The starting design is a nanobody of 126 residues that sits against hypoxanthine phosphoribosyltransferase, spanning a helix and a neighbouring strand. Nothing here is measured: the structures and all effects on binding are predictions from a model.

Target sequence: MERDLQKVLIAEEEIRIKVRELGEIITRDYQGQELLVVGILKGSVVFMGDLIREIKLPLQIDFMEVSSYGGKTTESSGAVRILKDLERNVEGQNILIVEDIIDTGLTLSYLLDILRARKPGSIKVCTFLNKPSRRKVNLQADYNGYDIPDEFVVGYGLDYGEHYRNLPYVAVLKPEMYT

Starting nanobody: QVQLVETGGGLVQPGGSLRLSCTASGFTSKNIYYRWVRQAPGKGLEWLSGIFVSTGTSTYADSVKGRFTISRDNAKNTLYLQMNSLQPDDTAVYFCAAWQQYRDDDGYLVISPAYWGQGTQVTVSS

Computed backbone of the complex, before any changes:
Amino acid sequence: MERDLQKVLIAEEEIRIKVRELGEIITRDYQGQELLVVGILKGSVVFMGDLIREIKLPLQIDFMEVSSYGGKTTESSGAVRILKDLERNVEGQNILIVEDIIDTGLTLSYLLDILRARKPGSIKVCTFLNKPSRRKVNLQADYNGYDIPDEFVVGYGLDYGEHYRNLPYVAVLKPEMYT
Amino acid sequence: QVQLVETGGGLVQPGGSLRLSCTASGFTSKNIYYRWVRQAPGKGLEWLSGIFVSTGTSTYADSVKGRFTISRDNAKNTLYLQMNSLQPDDTAVYFCAAWQQYRDDDGYLVISPAYWGQGTQVTVSS
């Protein structure tokens, strides 16, 4: 796996420190409140696992998974299929959505619209990585780990072809691996 | 073919009110989510409000909560945005947008791409 990498962008120790910092901030912000943390599968699984262990409050977790809906067209139509929705009614709940990365923000924008219609008490977004140069909607995370350049990154839950998710760091993939 | 057409924009003085309309046609599902979005000069799109037709549930961005009201006339297939206490920073092009939901042959919930109107200009200036 290492020979496929151009460089390490965020080292394991840097991730650990950042996740602890985010956990402390979220702990302060939600003190005395109930919290539902929702991970967006599959990429968020590693970050969310570490993050919730740093949030020192009672909390519940759930997941959503979406995929592009393109099985009936030659190109993606922009439709999404919800493969896993939330298990319970979220009316009145404080929701924290956890993403691995926000680049265009299109999928997250659709998910936010869906969830807002369910009348949560509040809804906020935490992302580990942010590519603001790729953004196509007016969307900002409430909690942000790192802004990164427009490079193809893998590791810490991020994949290419379901590979590299288990790297303990964020790395830039060599161009020949995805061209 | 889905079409959304906004009307009701214009020039208004600070503190004033406007009512925007969005006429909808061409949806194939009754499970529709409408939203109002605006784009101020030099800025990205900002979500303002949404309404889910099946439940009548409406939601608002904090920036407009208490000042703007989304509503719908089912008989006319028309979505409204009542805007009160307008200020200069409300100046923008206002868009009506929607997506529809359905279940596919395998039972999964599918959400269409967003359909957009052409927009209507709102200018708040003395």

Numbering runs sequentially along each chain, without an antibody scheme. In the binder's CDR3 loop, Leu109 and Ile111 form backbone hydrogen bonds with Ile82 and Val80 of the target strand, while Asp104 and Asp106 make salt bridges to target Arg81. On the helix, target Asp113 pairs with binder Arg35 and accepts a hydrogen bond from binder Trp99, and target Ala117 lies under binder Tyr33 and Phe52. All edits are to the binder, and each mutant is compared with the parent sequence, the best design at that point.

Changing Phe52 to Tyr and Tyr108 to Gly is predicted to be a large setback. In the parent, Phe52 covers target Ala117, and Tyr108 lies across target Arg81 and Leu83. Glycine removes the latter side chain and may loosen the loop, but the mutant cannot be placed reliably, and the new hydroxyl at position 52 could also contribute.

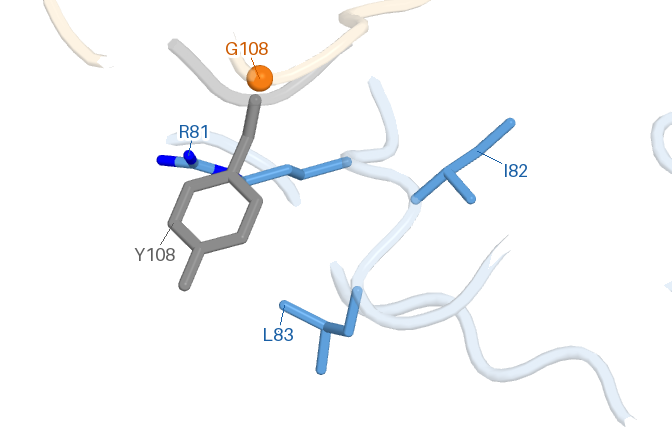
Tyr108 to Gly beside target Arg81, Ile82 and Leu83, with the old side chain gray, the new one orange and the target residues blue. These views use one predicted model apiece and draw its polar contacts as dashes; the discussion ignores those that don't recur across predictions.

The mutant with Tyr33 to Glu, Arg35 to Lys and Ala114 to Leu is expected to bind less strongly than the parent sequence. Tyr33 and Arg35 both meet target Asp113, and Ala114 touches target Tyr110. No dependable arrangement emerges for the mutant, though repulsion between the new glutamate and that aspartate is a plausible cost.

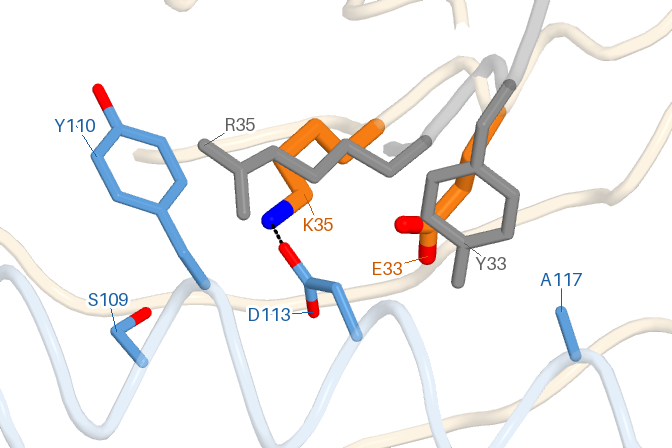
Arg35 to Lys and Tyr33 to Glu near target Asp113 and Ala117.

After Trp99 to Arg, Gln101 to Leu and Tyr102 to Trp, the binder is predicted to bind tighter. Arg99 replaces the hydrogen bond to target Asp113 with a salt bridge, hydrogen bonds to target Ser109 and rests on target Tyr110. Leu101 reaches the nonpolar target Ile114, where glutamine has no lasting contact, and Trp102 lies against target Tyr69, which the smaller tyrosine only grazes. Any of these may help, and all three edits enter the parent sequence.

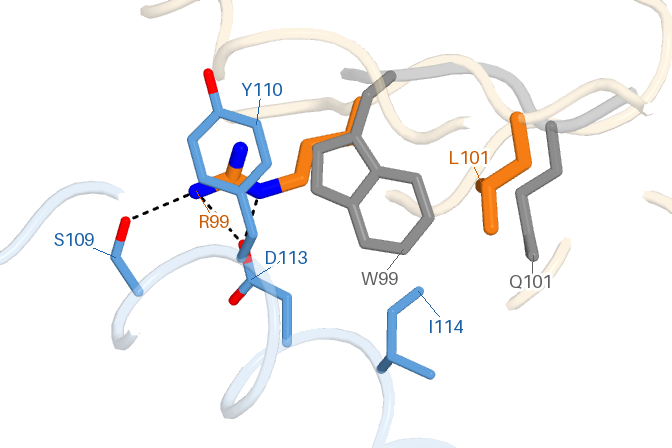
Trp99 to Arg and Gln101 to Leu with target Ser109, Tyr110, Asp113 and Ile114.

Computationally, the binder carrying Ile111 to Val and Ser112 to Trp binds comparably to the parent sequence. Valine keeps the backbone hydrogen bond to target Val80 but loses its packing against that residue, while tryptophan makes fuller contact with target Ala79. The effects may cancel or may both be small, and neither edit is kept.

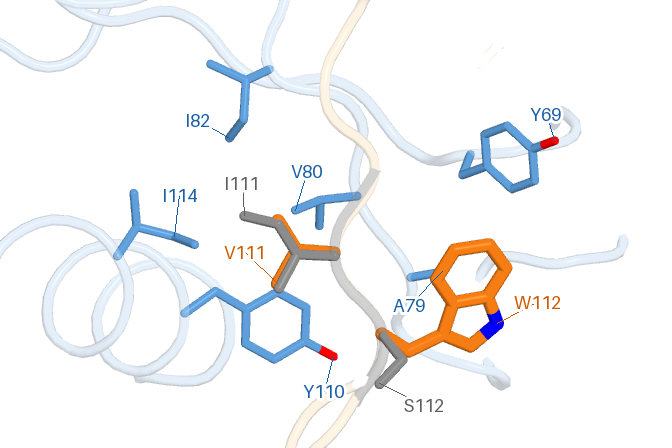
Ile111 to Val and Ser112 to Trp among target Ala79, Val80, Ile82 and Tyr110.

With Leu101 to Asp and Ser112 to Asn, predicted binding goes down sharply. Leu101 normally rests on target Ile114, whereas Ser112 only brushes target Ala79 and Tyr110. The mutant's placement is uncertain, but a carboxylate would probably be a poor partner for isoleucine, which offers nothing to replace the water around a charge.

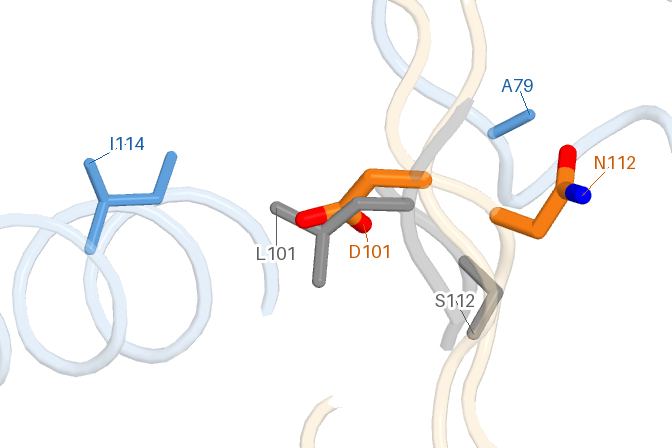
Ser112 to Asn and Leu101 to Asp near target Ala79 and Ile114.

Arg99 to Met with Asp104 to His amounts to a major predicted setback. Each edit removes a charged partner, Arg99 for target Asp113 and Asp104 for target Arg81. Losing both salt bridges is a reasonable explanation, although the model finds no trustworthy complex and the two costs cannot be separated.

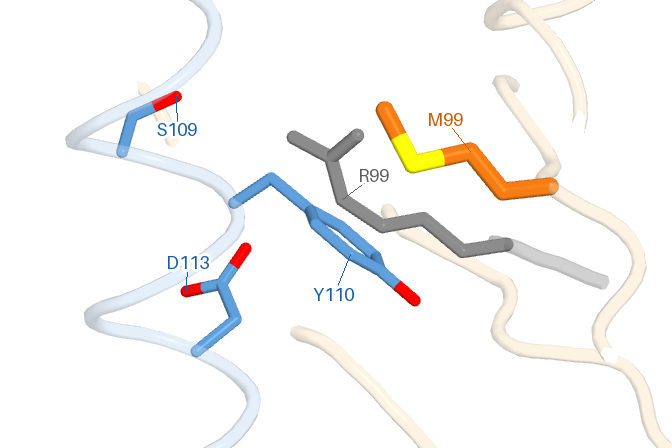
Arg99 to Met beside target Ser109, Tyr110 and Asp113.

The mutant with Leu109 to Phe and Val110 to Ile is modelled to bind about as strongly as the parent sequence. Phenylalanine preserves both the packing and the backbone hydrogen bond with target Ile82. Isoleucine stays on target Tyr69 and also reaches target Arg81. These positions appear to tolerate larger hydrophobic groups without clear benefit, and the parent is unchanged.

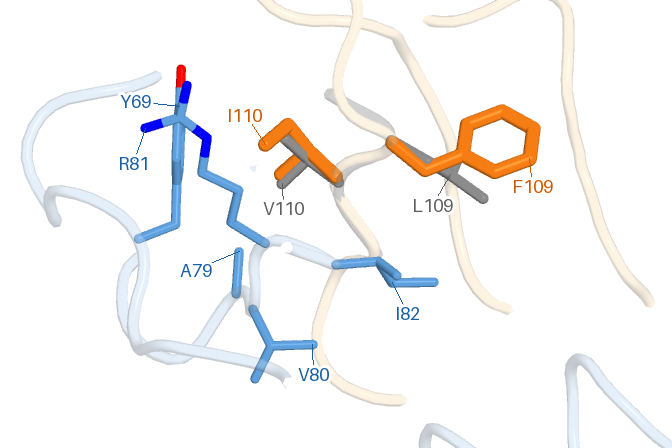
Val110 to Ile and Leu109 to Phe with target Tyr69, Arg81 and Ile82.

After Thr57 to Ser and Arg103 to Tyr, the binder is expected to hold the target more tightly. Threonine leans on target Lys119, while serine only skims it and target Ala117, and neither residue at position 103 touches the target consistently. The contacts do not explain the gain. Both edits are carried forward.

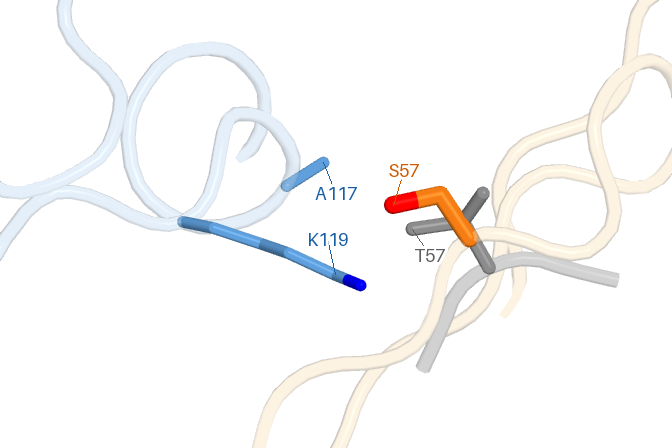
Thr57 to Ser near target Ala117 and Lys119.

In the computation, the binder carrying Tyr33 to Lys, Arg35 to His and Asp106 to Tyr compares very unfavorably with the parent sequence. Asp106 by now has only marginal contact with target Arg81, but Tyr33 covers target Asp113 and Ala117, and Arg35 pairs with that aspartate. A shorter, mostly neutral histidine probably cannot sustain the salt bridge, though there is no reliable mutant structure to confirm this.

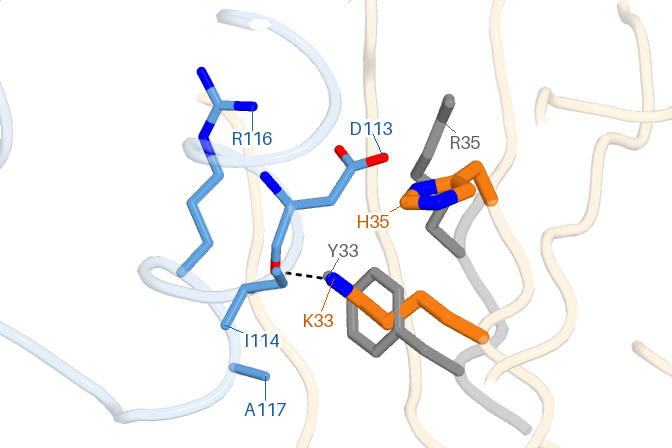
Tyr33 to Lys and Arg35 to His facing target Asp113, Arg116 and Ala117.

With Phe52 to Leu and Ala114 to Ser, predicted binding goes up substantially. Leucine sits on target Ala117 just as phenylalanine does, and binder position 114 has no persistent contact in either this parent or the mutant. Nearby, binder Ser57 settles onto target Lys119. The smaller leucine may let CDR2 fit more closely, but the contacts hardly account for so large a gain. Both edits join the parent sequence.

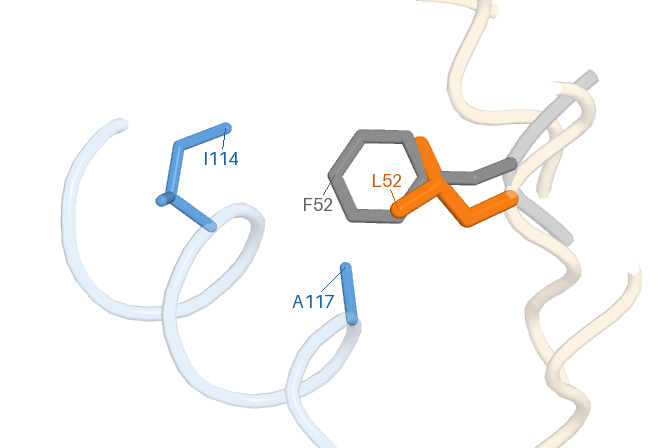
Phe52 to Leu beside target Ile114 and Ala117.

Together, Ser58 to Val, Leu101 to Asn and Ser112 to Pro are computed to be a severe setback. Asparagine gives up the contact with target Ile114, and binder Arg99 loses its packing against target Asp113, while positions 58 and 112 remain peripheral. This again suggests that position 101 needs a nonpolar group, although proline may also strain the loop.

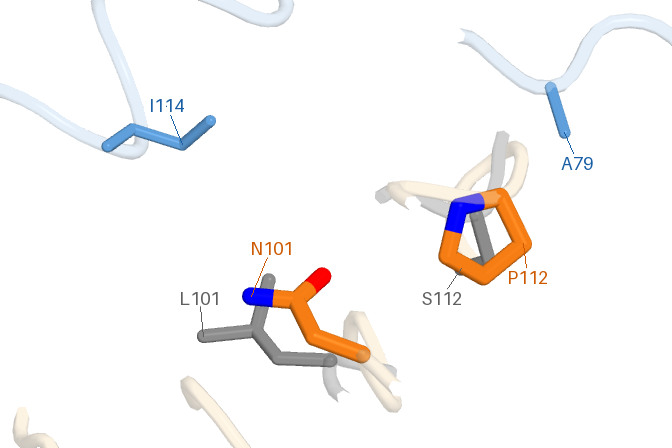
Ser112 to Pro and Leu101 to Asn near target Ala79 and Ile114.

The mutant with Ser57 to Thr and Ser58 to Thr is predicted to bind about as well as the parent sequence. Position 57 still rests on target Lys119, and position 58 still only grazes it. The parent is retained. Since restoring threonine has no evident cost here, the earlier gain may owe more to Tyr103, though no mutant isolates that edit.

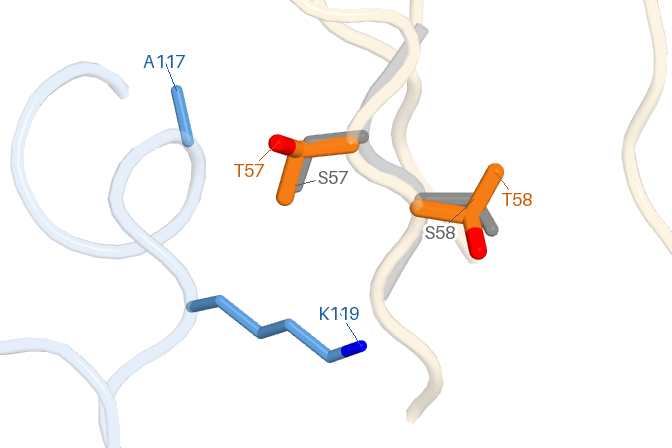
Ser57 to Thr and Ser58 to Thr with target Ala117 and Lys119.

After Arg99 to Trp and Trp102 to Tyr, the binder is expected to bind far more loosely. These reversions remove a salt bridge to target Asp113 and shrink the ring that meets target Tyr69, and the model no longer settles on a placement. Both residues are accommodated in the starting design, so their effect seems to depend on the surrounding sequence.

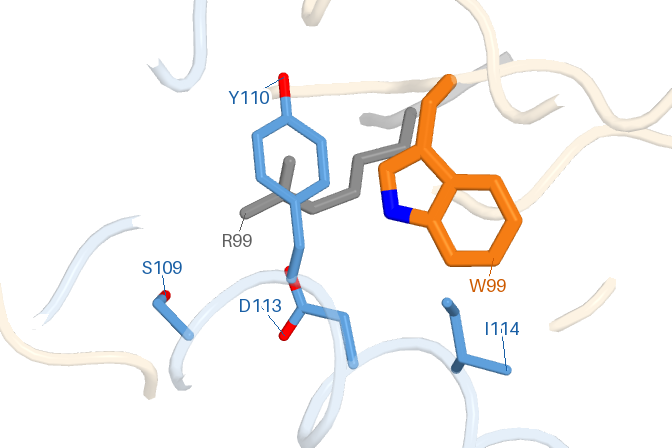
Arg99 to Trp among target Ser109, Tyr110, Asp113 and Ile114.

Computationally, the binder carrying Thr28 to Tyr, Arg99 to Tyr and Tyr108 to Phe fares much worse than the parent sequence. Tyr28 gains a contact with target Glu75, and Phe108 stays on target Arg81 and Leu83. Tyr99, however, offers target Asp113 a hydrogen bond in place of a salt bridge, and binder Leu101 and Ile111 come away from target Ile114 and Tyr110, respectively. These losses plausibly outweigh the gains, which include a renewed salt bridge from binder Asp106 to target Arg81.

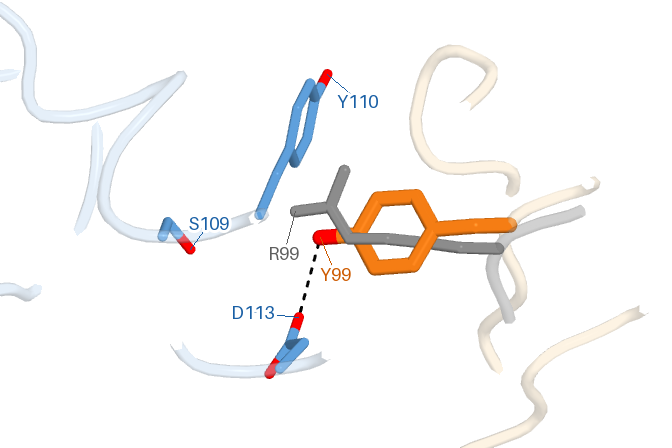
Arg99 to Tyr beside target Ser109, Tyr110 and Asp113.

With Ser58 to Arg and Thr59 to Arg, modelled binding goes down. Position 58 loses its faint contact with target Lys119. Position 59 leaves that lysine for target Arg116 and Pro120, hydrogen bonding to the proline's backbone. Adding two positive charges near an already basic patch may cost more than the new contacts return.

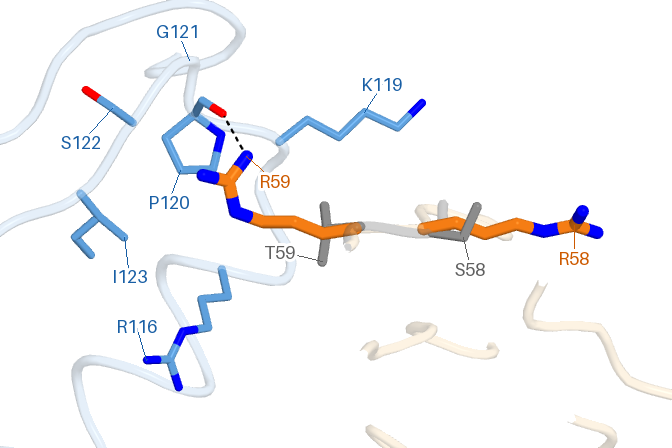
Thr59 to Arg and Ser58 to Arg near target Arg116, Lys119 and Pro120.

The best design overall carries Phe52 to Leu, Thr57 to Ser, Trp99 to Arg, Gln101 to Leu, Tyr102 to Trp, Arg103 to Tyr and Ala114 to Ser. It is predicted to bind far better than the starting design, with a confidently modelled interface.

Final nanobody: QVQLVETGGGLVQPGGSLRLSCTASGFTSKNIYYRWVRQAPGKGLEWLSGILVSTGSSTYADSVKGRFTISRDNAKNTLYLQMNSLQPDDTAVYFCAARQLWYDDDGYLVISPSYWGQGTQVTVSS

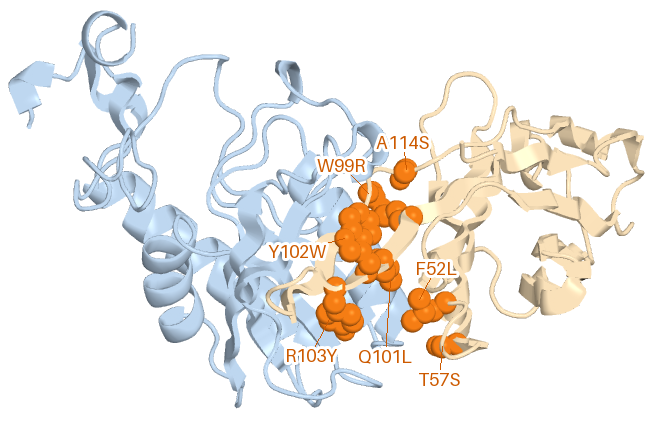
The whole final complex, with the target pale blue, the binder pale orange and the side chains that differ from the start as orange spheres.

The predictions favor a binder that engages both helix and strand. On the helix, this means arginines at binder positions 35 and 99 around target Asp113, a hydrophobic residue such as Leu101 on target Ile114, and Tyr33 and Leu52 over target Ala117. Along the strand, binder positions 109 and 111 supply backbone hydrogen bonds, and positions 109 to 111 accept some variation among hydrophobic side chains. Binder Asp104 and an aromatic ring at 108 meet target Arg81, while binder Trp102 covers target Tyr69.

The predictions disfavor neutral replacements for Arg99, polar residues at 101, charged residues at 33 combined with the loss of Arg35, glycine at 108, and arginines at 58 and 59 beside the target's basic patch. Because every mutant combines edits, each preference is an inference. Taken together, they favor matching charges and preserving hydrophobic packing over simply adding contacts.